# Reading side-chain changes in a minibinder for a YlbF family regulator

The target is a YlbF family regulator from Eubacteriales.

Target sequence: MNVYDEAHNLAHAIKNSNEFLEFDRMRGEIEKDEQVSEMLRDMQKLQLEIQTSQIQGQEVDEALISQIQSLGTMLATKPLAAEYMKAEATFSLMMNDVFQIIGDAVGMR

Starting binder sequence: SEQVQEEEEESVELIKRLIQKVIRELREARRRGPGGENEIKRQKAKKKAIQAIAVAFQFLIRMDPDNELYKELLEALKELIIALLAQ

All structures and binding effects described here come from computation, not from experiment.

## 1. L to K at position 18

The starting design is the first reference, and its L18, in helix 1, rests against the target's T52, I55 and Q56. What does lysine do there?

Prediction: The mutant scores far below the reference and has no reliably modelled binding position. The likely cost is putting a charge where leucine covers the target's nonpolar I55.

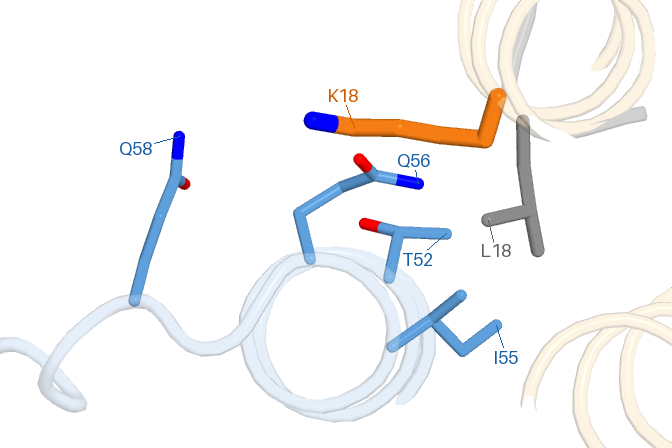
L to K at position 18, with the old side chain gray, the new one orange, and target residues T52, I55, Q56 and Q58 blue. Throughout, dashed lines are the polar contacts of just the one model drawn; the text goes by what most predictions agree on, which may be fewer bonds.

## 2. L to F at position 14

One turn earlier, the binder's L14 touches the target's L48, E49 and T52. How does phenylalanine compare?

Prediction: Predicted binding is weaker. The ring still meets target L48 and T52 but loses E49, suggesting that a branched side chain fits this surface better than a flat one.

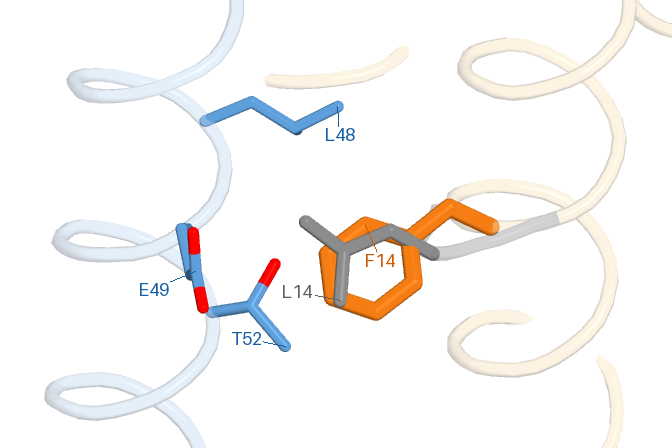
L to F at position 14, beside target L48, E49 and T52.

## 3. A to E at position 52

In binder helix 2, A52 just grazes the target's I55. What happens with glutamate?

Prediction: This mutant comes out far behind, and its placement on the target is uncertain. There is probably too little room or water here for a larger, charged group.

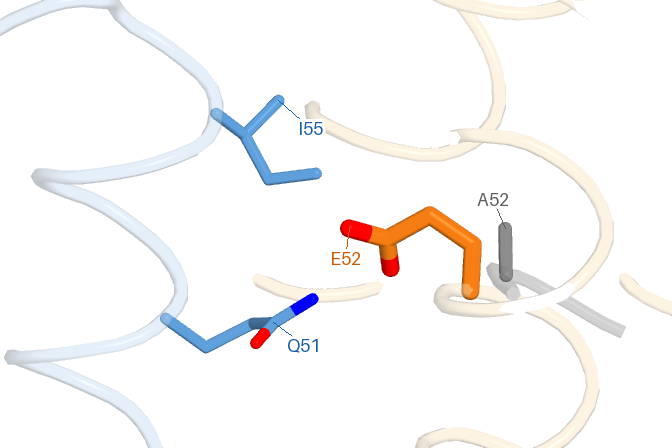
A to E at position 52, near target Q51 and I55.

## 4. R to P at position 62

The binder's R62, in helix 2, leans on target Q44 and forms a salt bridge with target E88. How does proline fare?

Prediction: It scores level with the reference and is not kept. Proline only brushes target R27, and binder I61 loses its backbone hydrogen bond to that residue. A new hydrogen bond from binder Q58 to target S92 may offset the losses.

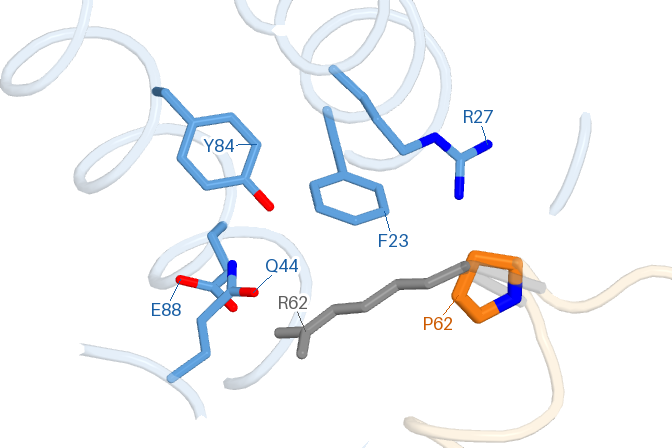
R to P at position 62, with target R27, Q44 and E88.

## 5. V to L at position 55

V55, in binder helix 2, lightly touches the target's L48, Q51 and I55. What does the longer leucine do?

Prediction: Predicted binding hardly moves, so valine stays. Leucine settles against all three residues, a reminder that closer contact need not bring an advantage.

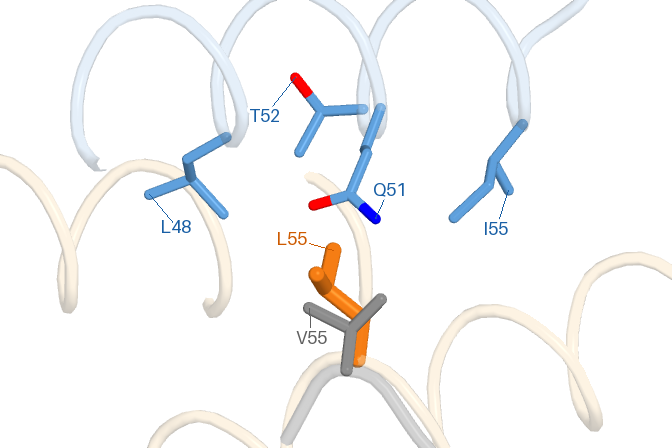
V to L at position 55, facing target L48, Q51, T52 and I55.

## 6. I to Y at position 15

In helix 1, the binder's I15 makes a nonpolar contact with target L48. What follows if it becomes tyrosine?

Prediction: The mutant scores below the reference. No dependable model of the complex emerges, so a poor fit for the bulky, polar-tipped ring is only a guess.

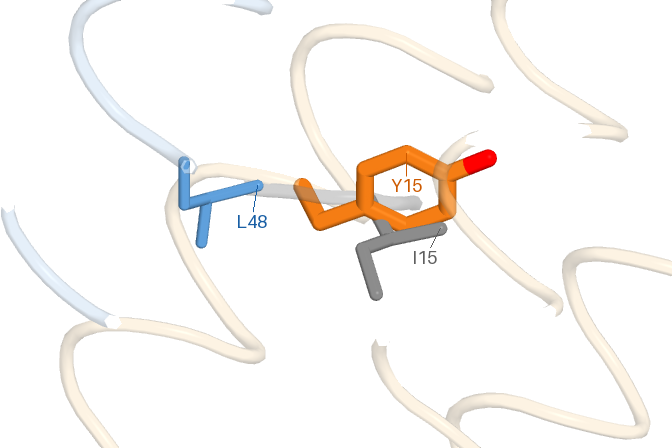
I to Y at position 15, next to target L48.

## 7. I to M at position 61

The binder's I61, in helix 2, sits against target F23 and F91, while its backbone hydrogen bonds to target R27. How does methionine compare?

Prediction: The two score about the same, and isoleucine remains. Methionine keeps the hydrogen bond and the contact with target F91, trading F23 for F20. Either nonpolar side chain seems to suit this aromatic patch.

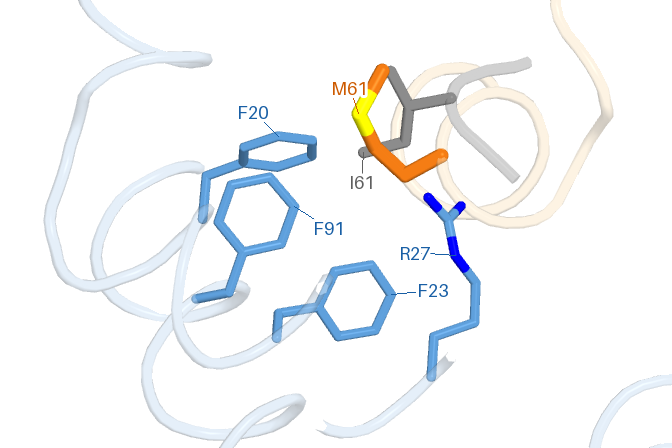
I to M at position 61, among target F20, F23, R27 and F91.

## 8. Changes at positions 15, 21 and 48

Binder I15 touches target L48, binder K21 hydrogen bonds to target Q56, and binder K48 lies against target I55. What comes of combining I to Y at position 15 with K to R at positions 21 and 48?

Prediction: Predicted binding is far weaker, and the binder cannot be placed with confidence. Tyrosine, unfavorable alone, probably contributes, but this mutant cannot separate the effects of the arginines.

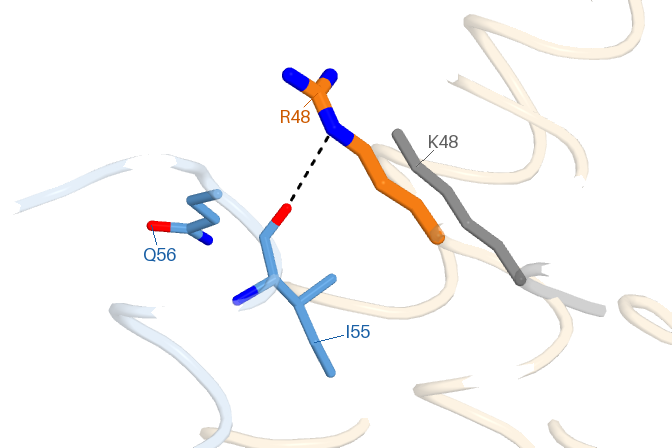
K to R at position 48, beside target I55 and Q56.

## 9. F to I at position 57

F57, in binder helix 2, presses against the target's M95 and F99. What happens when isoleucine replaces the ring?

Prediction: The mutant scores far above the reference and takes its place. I57 keeps target F99 but lets go of M95. Elsewhere, binder I61 gains target S92, binder L85 gains target M108, and binder I50 shifts from target M108 to R109. The smaller side chain may let the helices settle more comfortably on the target.

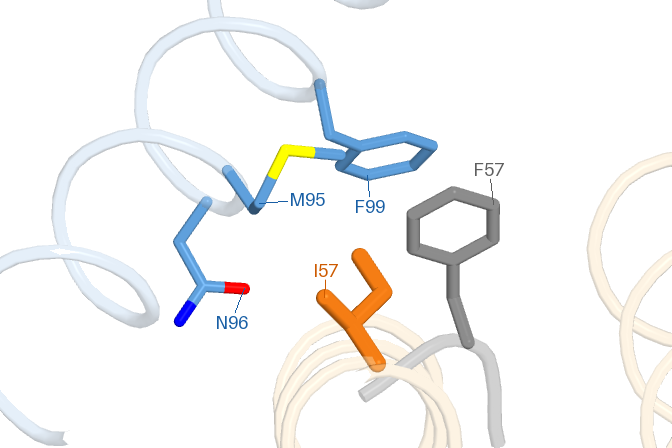
F to I at position 57, with target M95, N96 and F99.

## 10. K to R at position 21

In helix 1 of the new reference, K21 both touches and hydrogen bonds to target Q56. What does arginine do on its own?

Prediction: Predicted binding is essentially unchanged, and lysine is retained. Arginine makes the same contacts, as might be expected of another long, positive hydrogen bond donor.

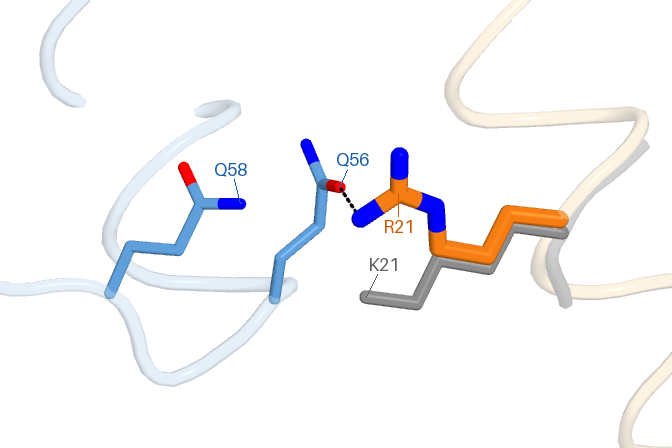
K to R at position 21, near target Q56 and Q58.

## 11. R to L at position 62

Binder R62 still contacts target Q44 and pairs with target E88. How does leucine fare?

Prediction: It comes out far behind. L62 meets target F23 instead and makes a backbone hydrogen bond to target R27. Binder I50 regains target M108, while binder I61 loses target S92. Proline gives up the salt bridge harmlessly in the starting design, so that loss is an incomplete explanation. Leucine may partly undo the arrangement that comes with binder I57.

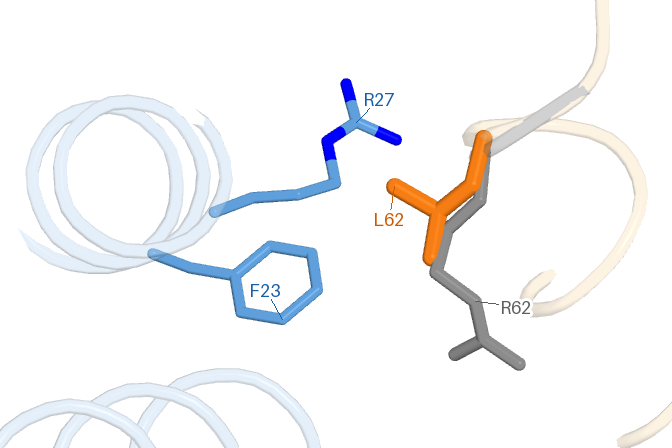
R to L at position 62, with the old binder laid onto the new pose, near target F23 and R27.

## 12. I to R at position 50

In helix 2, binder I50 rests on R109, in the target's terminal loop. What does an arginine do opposite another arginine?

Prediction: Predicted binding is stronger, and this mutant becomes the reference. R50 only skims target M108 and R109, while binder K46 gains a hydrogen bond to the backbone of R109. The benefit may therefore be indirect.

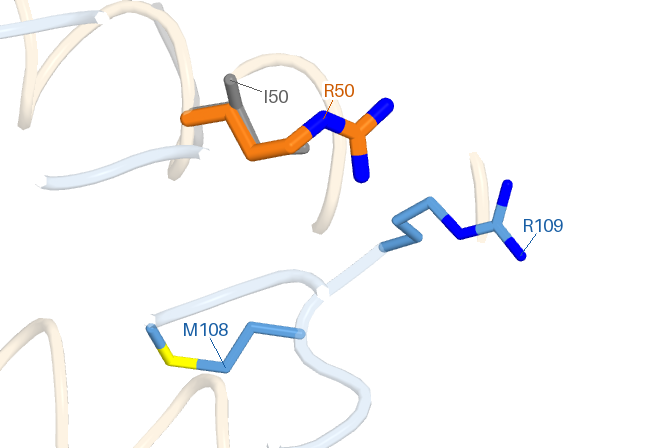
I to R at position 50, beside target M108 and R109.

## 13. I to Y at position 15

With I57 and R50 in the binder, its I15 still touches target L48. How does tyrosine do in this setting?

Prediction: It again scores below the reference. Y15 keeps target L48, binder F59 joins it there, binder I57 reaches target M95, and binder Q58 hydrogen bonds to target Q51. These added contacts do not explain the decline.

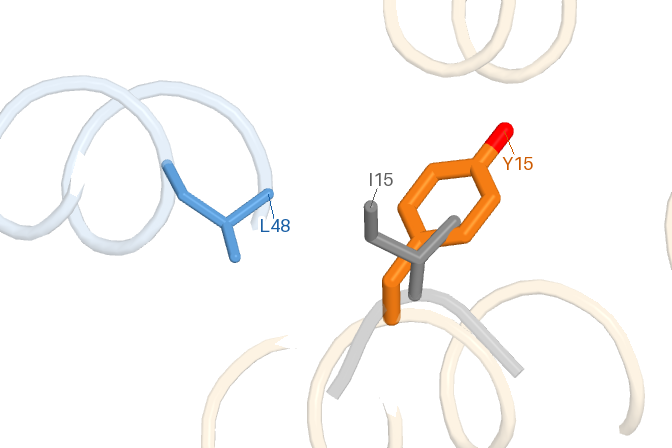
I to Y at position 15, shown with target L48.

## 14. V to L at position 55

Binder V55 now sits against target Q51. What is the effect of leucine in this background?

Prediction: The result is roughly a tie, and valine stays. Leucine reaches target L48 and I55 as well as Q51, so there seems to be room for an extra carbon but little reward for it.

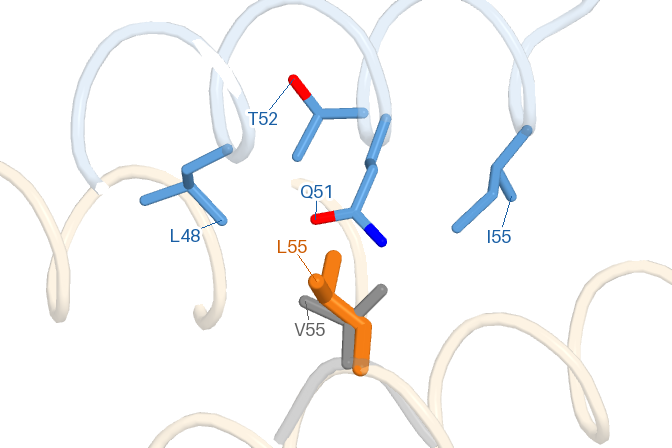
V to L at position 55, among target L48, Q51, T52 and I55.

## 15. Changes at positions 11, 61 and 84

Binder S11 grazes target K45 and L48, binder I61 contacts target F91, S92 and M95, and binder L84, in helix 3, meets target M108. What results from S to T at position 11, I to M at position 61 and L to F at position 84?

Prediction: The combination scores far below the reference. T11 rests on target L48, M61 loses target S92, and F84 keeps target M108. Binder K46 loses its hydrogen bond to target R109, and binder I81 leaves target F99. Packing near the target's tail may be disturbed, though no single change can be blamed.

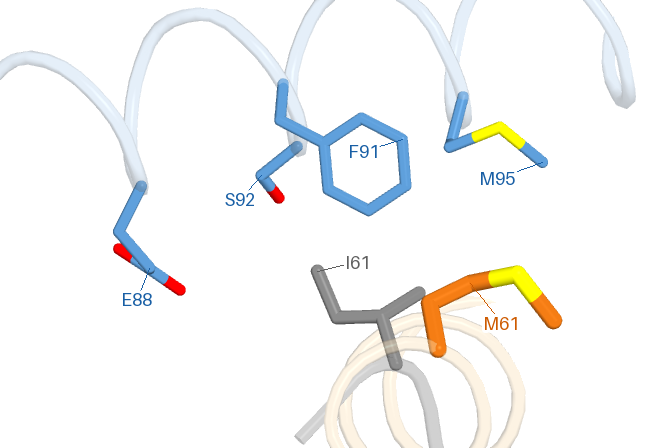
I to M at position 61, with target E88, F91, S92 and M95.

## 16. I to E at position 61

Binder I61 lies across the target's F91, S92 and M95. What happens with glutamate?

Prediction: Predicted binding weakens. E61 keeps target F91 and M95 and makes a backbone hydrogen bond to target R27, but sits near target E88. Binder R50 gains target R109, while binder I81 loses target F99. Repulsion between the glutamates and a charge on a nonpolar patch are plausible costs.

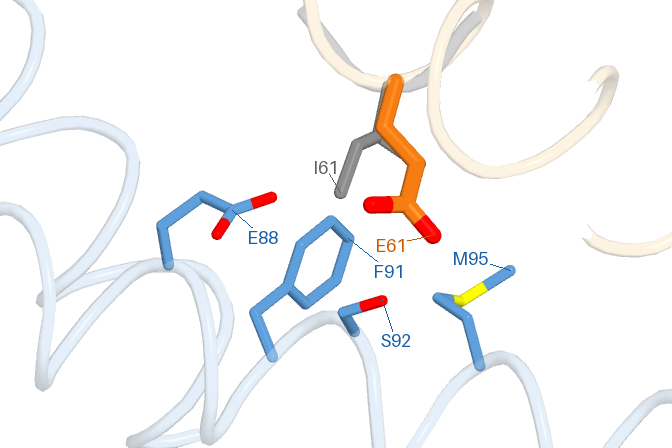
I to E at position 61, facing target E88, F91, S92 and M95.

## 17. Changes at positions 8, 22 and 59

The binder's E8 and V22, in helix 1, and F59, in helix 2, have no consistent contact with the target. What do E to L at position 8, V to I at position 22 and F to Q at position 59 do together?

Prediction: The mutant comes out ahead, and all three changes enter the reference. L8 still makes no lasting contact, I22 brushes target I55, and Q59 brushes target L48. Such light contacts do not explain the gain, and the credit cannot be divided among the changes.

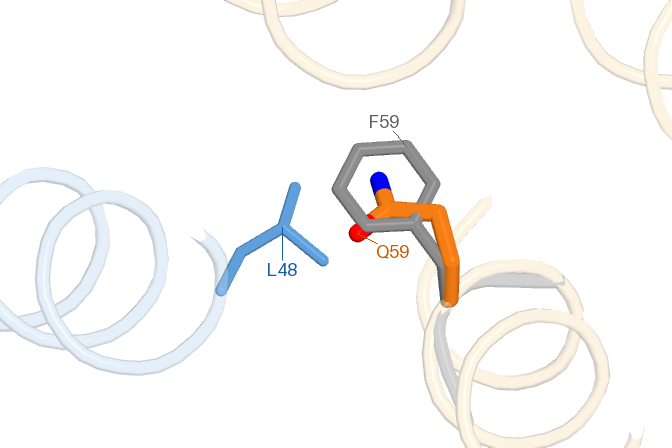
F to Q at position 59, near target L48.

## 18. V to Y at position 55

Binder V55 touches the target's Q51. How does tyrosine compare?

Prediction: Predicted binding is far weaker, so the reference stands. Y55 contacts target Q51 and I55. Since leucine is tolerated here, the larger, rigid ring probably exceeds the space between the helices.

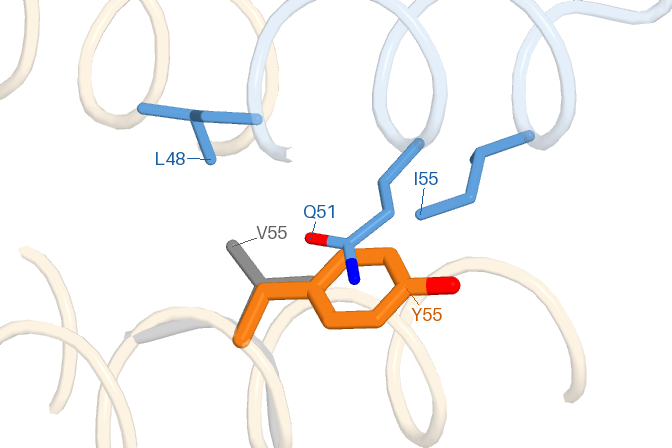
V to Y at position 55, beside target L48, Q51 and I55.

## What this target wants from a binder

The best design is mutant 17, whose predicted binding is far stronger than that of the start and whose interface is modelled with confidence. It carries E to L at position 8, V to I at position 22, I to R at position 50, F to I at position 57 and F to Q at position 59.

Final binder sequence: SEQVQEELEESVELIKRLIQKIIRELREARRRGPGGENEIKRQKAKKKARQAIAVAIQQLIRMDPDNELYKELLEALKELIIALLAQ

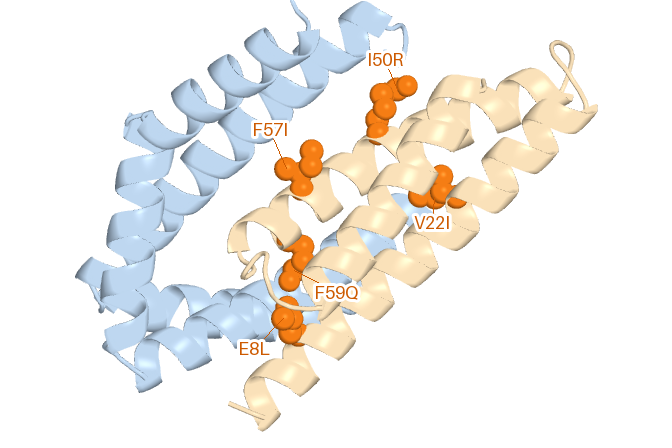
The whole final complex, with the target pale blue, the binder pale orange, and side chains that differ from the start as orange spheres.

On binder helix 1, the predictions favor branched nonpolar residues at positions 14, 15 and 18, covering target L48, T52 and I55. Polar contacts flank them: binder E7 and E10 form salt bridges with target R41 and K45, and either lysine or arginine at position 21 hydrogen bonds to target Q56.

On helix 2, the clearest predicted gain comes from isoleucine in place of phenylalanine at position 57, against target F99. The predictions also favor arginine over isoleucine at 50, alanine at 52, valine or leucine at 55, and a nonpolar residue at 61 against target F91. Arginine at 62 pairs with target E88, although proline matches it in the starting design. On helix 3, binder I81, L84 and L85 supply nonpolar cover for target M108. Binder L8, I22 and Q59 are supported only as a set.

The predictions argue against aromatic rings at binder positions 14, 15 and 55, lysine at 18, glutamate at 52 or 61, and leucine at 62. Overall, they favor moderately sized nonpolar side chains in the middle of the interface, with charges kept to its edges.